# Designing a minibinder for dihydrofolate reductase

The target is a bacterial dihydrofolate reductase.

Target sequence: MSLSLIVARASNGVIGKDNKLLWHLSDDMKWFKSCTMGHPVVMGRKTFESLPKLLPGRKHYVLTGDVTYQAPAEVNIFHTPEELLAALPEGENFIIGGGAMYRLFFPYVDKMYITEIERVYEGDTIFLDFDETEWTLISSKEGEGDIPHRFVVYEKK

Starting binder sequence: DEIPIFYSYTMLYLLVDLADSYGIDEGAIDRHLQAIAEARSEEEYRDRMRALARYIWDELRAQ

The two are predicted to dock like this:
Amino acid sequence: MSLSLIVARASNGVIGKDNKLLWHLSDDMKWFKSCTMGHPVVMGRKTFESLPKLLPGRKHYVLTGDVTYQAPAEVNIFHTPEELLAALPEGENFIIGGGAMYRLFFPYVDKMYITEIERVYEGDTIFLDFDETEWTLISSKEGEGDIPHRFVVYEKK
Amino acid sequence: DEIPIFYSYTMLYLLVDLADSYGIDEGAIDRHLQAIAEARSEEEYRDRMRALARYIWDELRAQ
Repeated sequence: MSLSLIVARASNGVIGKDNKLLWHLSDDMKWFKSCTMGHPVVMGRKTFESLPKLLPGRKHYVLTGDVTYQAPAEVNIFHTPEELLAALPEGENFIIGGGAMYRLFFPYVDKMYITEIERVYEGDTIFLDFDETEWTLISSKEGEGDIPHRFVVYEKK
Repeated sequence: DEIPIFYSYTMLYLLVDLADSYGIDEGAIDRHLQAIAEARSEEEYRDRMRALARYIWDELRAQ
């Protein structure tokens, strides 16, 4: 079992302002789908409740403090990070957010899929700081679009 | 107003992913995305995000 996260961030670390996305990039949206397709996805309750349908090809693992929370049988509900991690299947599993999920699960993350947006944005939501000496850059690819960006993958040393 | 949307950077990507995955009209989605990109205020942004989410919810319920 391995745990990955996927996120896009500005060069100053900003990932959002007032819960809104400050950019949208067609190839980044395709990157997100391509990376996560066929893999379990981990999310918070609010993110799950905003989905009109389940994401195809991806088993849903939802963390919520509400012990009475009910969802369809094919959705896996957990109340602590430890319970969720223990239930994750073999293979690669993706933390898809929101922001609190990144911080909560970061100690267990083996791999990071980061879209580096090469522009400064003013915002109130910052992606967590991490020690780059603990990570190996294993992939870097330039994106295409109106805003300079790169798709990078880090793996834990 | 009956479909609350948790506004986060991830939610837009998930909605577009769903729209593409379930074959919702790409032209309509592109028009919504363009309108969001052209928003000039926080209020316009939220309204246009809500419009996209509502469109996708309605289309998926019709399936």

Every structure and binding outcome here is computed, and none has been measured.

## Round 1

What consequence does the binder substitution W57L have for binding?

Essentially none is predicted, so the starting design remains the template, the best design so far. In helix 3, leucine rests against target P52 just as tryptophan does, which suggests that a smaller hydrophobic side chain can supply this contact.

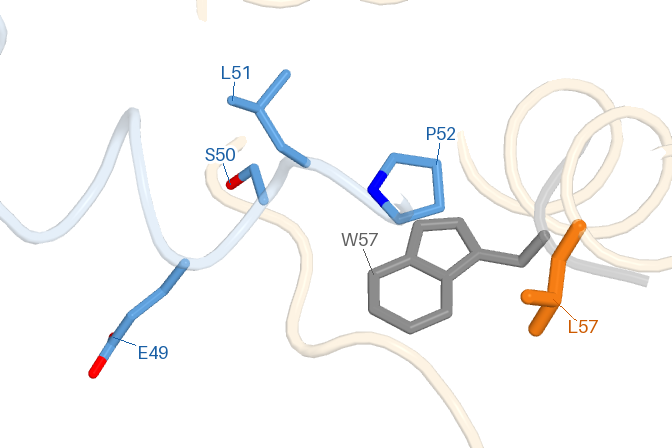
W57L beside target S50, L51 and P52, with the old side chain gray, the new one orange and target residues blue. The close-ups each come from a single predicted structure, whose polar contacts are dashed; the discussion ignores those that don't recur across predictions.

## Round 2

Does Y13S disrupt the binder's association with the target?

Yes, association is predicted to suffer, and Y13 stays. From helix 1, this tyrosine lies against target L21, M29 and F32 and hydrogen-bonds to D28. Serine cannot be placed reliably, but is probably too short to fill that space.

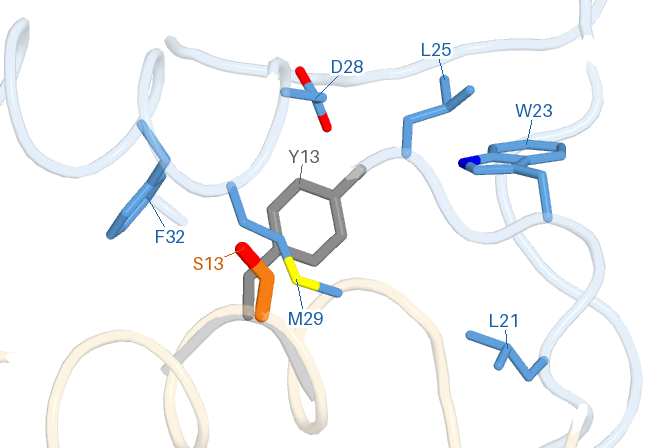
Y13S among target L21, D28, M29 and F32.

## Round 3

What is the expected binding outcome of Y13H?

Binding is expected to diminish, so the template stands. Histidine keeps the hydrogen bond to target D28 and the contacts with M29 and F32, but misses L21. The site seems to favor tyrosine's larger, less polar ring.

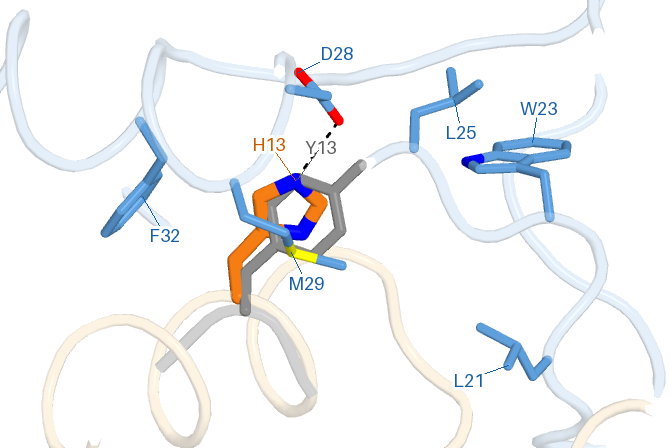
Y13H among target L21, D28, M29 and F32.

## Round 4

Is the L15F/S21L variant a stronger or weaker binder than the template?

It is predicted to be far weaker and is dropped. In helix 1, binder L15 touches target P52, while binder S21 hydrogen-bonds to target K33 and touches P56. Leucine lacks serine's hydroxyl, but neither new side chain has a dependable position, so the cause remains open.

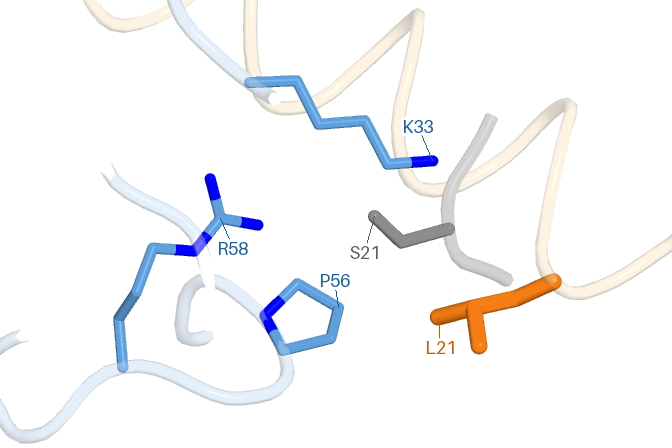
S21L near target K33, P56 and R58.

## Round 5

Is D17P/E42Q favorable or unfavorable for binding?

It is predicted to be strongly unfavorable and is set aside. Binder D17 in helix 1 forms a salt bridge with target R58, as binder E42 in helix 3 does with target K20. Both charges disappear, and a mid-helix proline may distort the backbone. The new geometry is uncertain, and the effects cannot be separated.

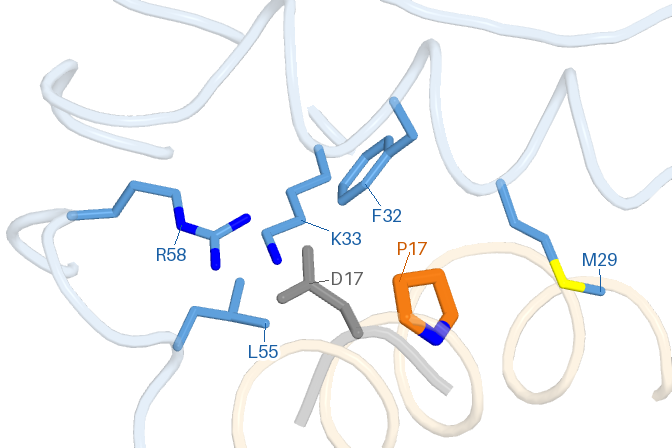
D17P near target K33, L55 and R58.

## Round 6

What happens to binding when the binder carries L12P?

Predicted binding improves, and L12P enters the template. Leucine touches target M29, whereas proline touches target L21. Binder Y13 gains a hydrogen bond to target W23, and binder Y9 a backbone hydrogen bond to target N19. Proline is often tolerated near the start of a helix, and here it may seat helix 1 more favorably.

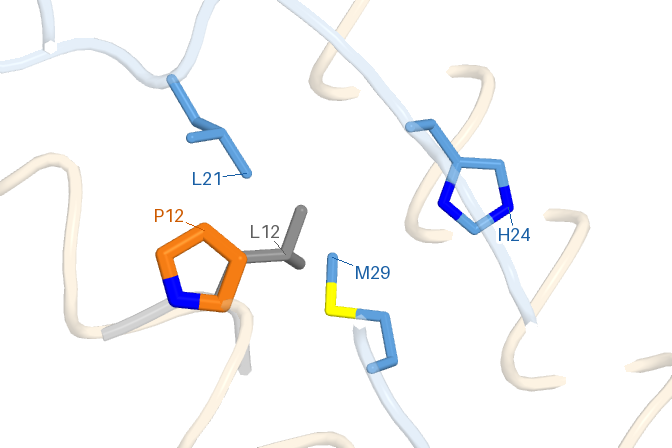
L12P beside target L21, H24 and M29.

## Round 7

What consequence does D17I have for binding?

Modelled binding becomes weaker, so D17 stays. Isoleucine still meets target F32 and L55 and lies against R58, but cannot form aspartate's salt bridge with that arginine. Hydrophobic contact apparently does not make up for the lost charge pair.

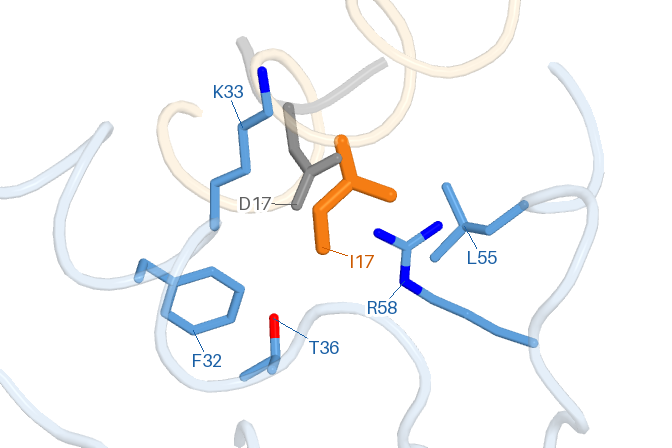
D17I beside target F32, L55 and R58.

## Round 8

Does D17N disrupt association with the target?

Yes, computed association weakens, and the template is unchanged. Asparagine, close to aspartate in size, still touches target F32 and K33, but offers R58 a hydrogen bond in place of the salt bridge. Together with D17I, this suggests that the negative charge itself matters.

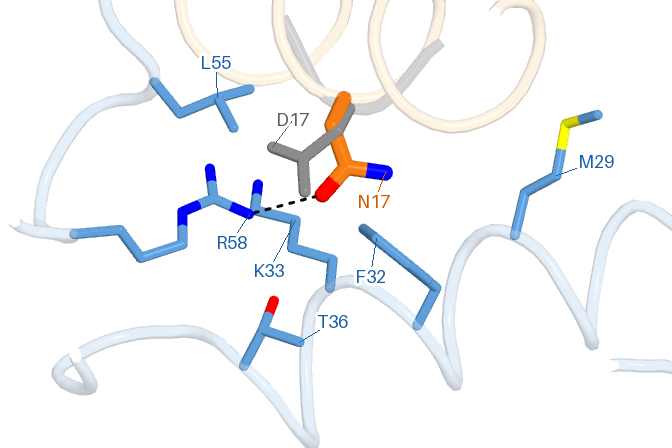
D17N beside target F32, K33 and R58.

## Round 9

What binding outcome is expected from L15F/D30E?

Improved binding is expected, and both substitutions join the template. Binder L15 rests on target P52, whereas phenylalanine only grazes S50 and P52. In helix 2, binder D30 scarcely reaches target H24, while the longer glutamate hydrogen-bonds to H24 and S26. That reach may help, but neither substitution can be credited alone.

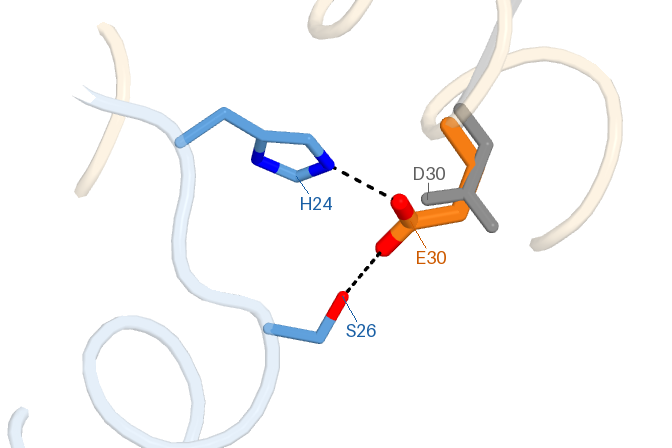
D30E near target H24 and S26.

## Round 10

Is F6H/E42N a stronger or weaker binder than the template?

It is predicted to be stronger and becomes the template. At binder loop position 6, histidine preserves the contacts with target K46 and T47 and the backbone hydrogen bond to S50. Binder E42 sits near the similarly charged target D18, whereas asparagine hydrogen-bonds to D18 and K20. Relief of repulsion is plausible, though neither substitution is tested alone.

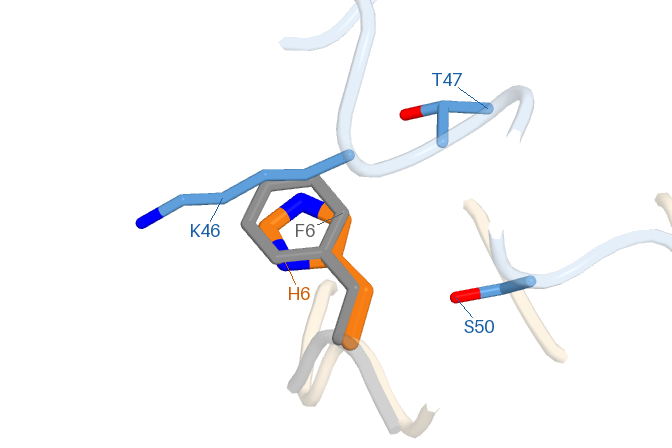
F6H beside target K46, T47 and S50.

## Round 11

Is Y9P favorable or unfavorable for binding?

The prediction is favorable, and Y9P is carried forward. The binder's loop tyrosine contacts target I15, L21, G98 and T125 and hydrogen-bonds to the backbones of N19 and G99. Proline gives up those bonds and settles against target N19, K20 and L21. The contacts do not explain the gain, though a stiffer loop might.

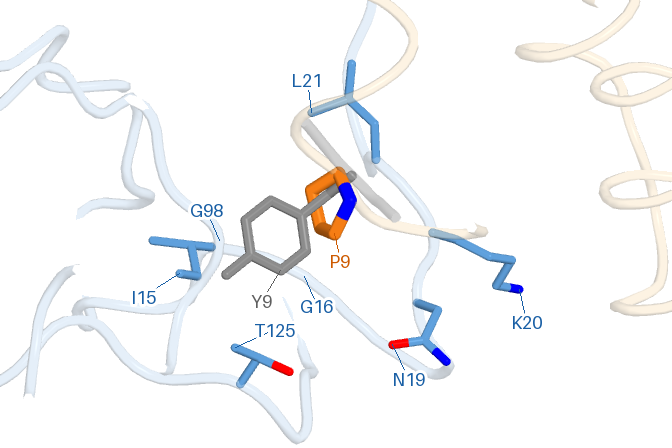
Y9P among target I15, N19, K20, L21, G98 and T125.

## Round 12

What happens to binding when the binder carries Y22T/R46Q?

Predicted binding deteriorates, and the pair is dropped. Binder Y22 in helix 1 lies against target K53 and P56 and hydrogen-bonds to the L54 backbone, while threonine merely brushes K53 and P56. In helix 3, R46Q removes a faint contact with target D18. Losing the tyrosine seems the likelier cause, but it is not isolated.

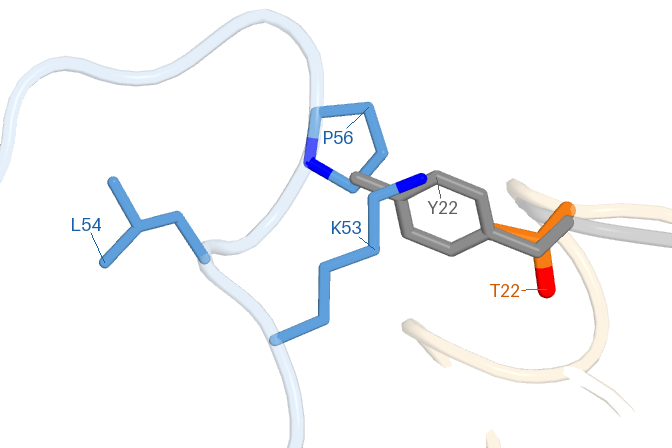
Y22T near target K53, L54 and P56.

## Round 13

What consequence does E30D have for binding?

Computed binding is about the same, and E30 stays. Returning to the shorter aspartate removes the hydrogen bond to target H24, so that bond appears dispensable in this template.

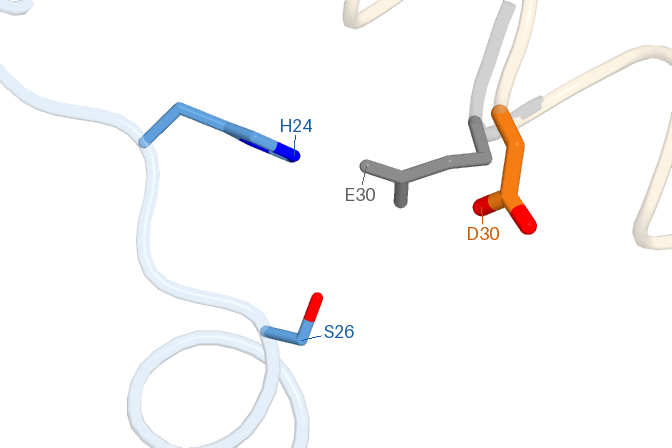
E30D near target H24 and S26.

## Round 14

Does F15H disrupt association with the target?

No, predicted association is essentially unaffected, and F15 stays. Phenylalanine only skims target S50, and histidine makes no lasting contact. Such slight involvement may explain why a more polar ring is tolerated.

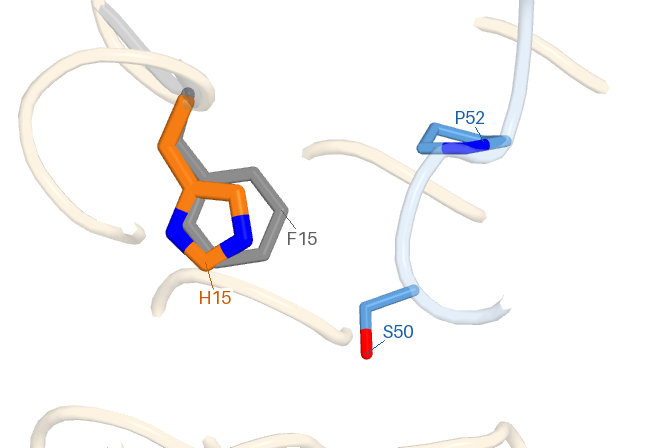
F15H near target S50 and P52.

## Round 15

What is the expected binding outcome of Y7F/L18F?

Diminished binding is expected, so the template stands. Either ring at binder loop position 7 just grazes target N19. In helix 1, binder F18 adds target K53 to leucine's contacts with P52 and L55, but binder W57 loses its hydrogen bond to the target S50 backbone. The larger side chain may unsettle nearby contacts, although Y7F could also contribute.

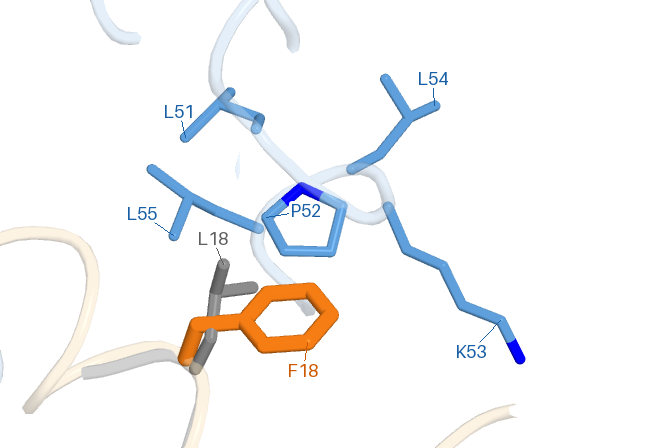
L18F beside target P52, K53 and L55.

## Round 16

Is L18Y/D20E a stronger or weaker binder than the template?

It is predicted to be far weaker and is discarded. Binder E20 in helix 1 keeps aspartate's salt bridge with target K33. Binder Y18 adds contacts with target L51 and K53, including a hydrogen bond to the K53 backbone, yet binder L14 trades target L51 and I96 for L55. Bulk at position 18 may shift the helix, though D20E cannot be ruled out.

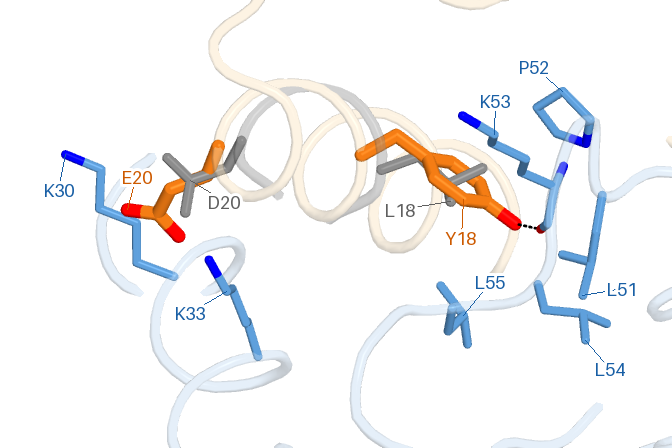
L18Y/D20E near target K33, L51, P52, K53 and L55.

## Round 17

Is M11S favorable or unfavorable for binding?

Neither; it is predicted to be roughly neutral, and M11 stays. In helix 1, methionine touches target T47 and S50, while serine finds no consistent partner. Binder H6 also loses its backbone hydrogen bond to target S50. The contacts do not explain why these losses cost so little.

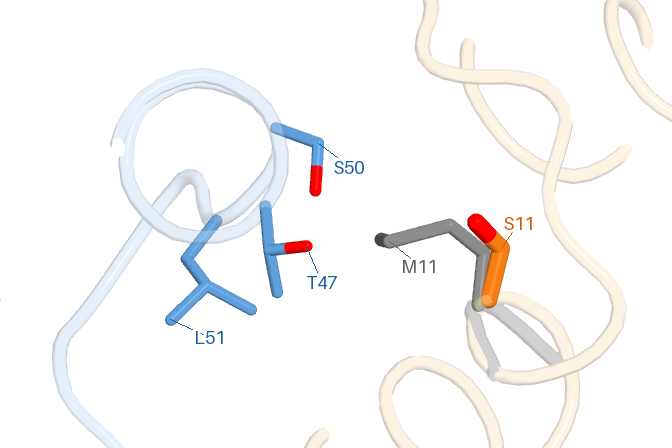
M11S near target T47, S50 and L51.

## The final design

The best design is the template from round 11. It carries F6H/Y9P/L12P/L15F/D30E/E42N and is predicted to bind far better than the start.

Final binder sequence: DEIPIHYSPTMPYLFVDLADSYGIDEGAIERHLQAIAEARSNEEYRDRMRALARYIWDELRAQ

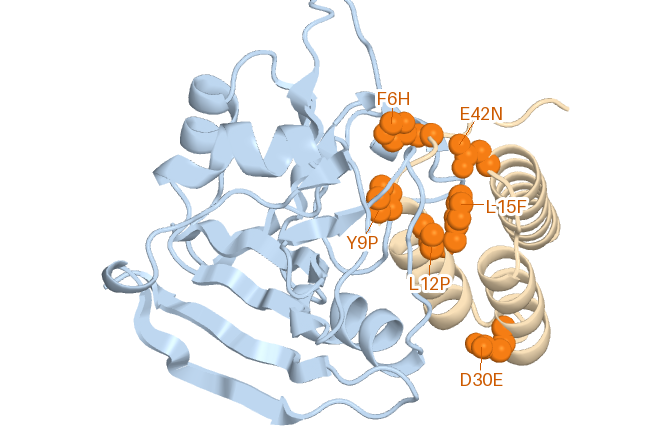
The final complex, with the target pale blue, the binder pale orange and side chains that differ from the start as orange spheres.

## What this target wants from a binder

Binder helix 1 carries much of the modelled interface. The predictions favor tyrosine at 13, pairing hydrophobic packing with a hydrogen bond to target D28, and negatively charged aspartate at 17, facing target R58. They also favor prolines at binder positions 9 and 12, both against target L21.

Paired substitutions give less certain support to binder L18 and Y22 along the target's P52–P56 loop, and to a neutral, polar N42 near target D18. Binder positions 11, 15, 30 and 57 each tolerate a smaller side chain in the template where it is tested.

The predictions argue against shrinking binder Y13, neutralizing D17 and, more tentatively, placing an aromatic ring at 18, where added local contacts come with losses elsewhere.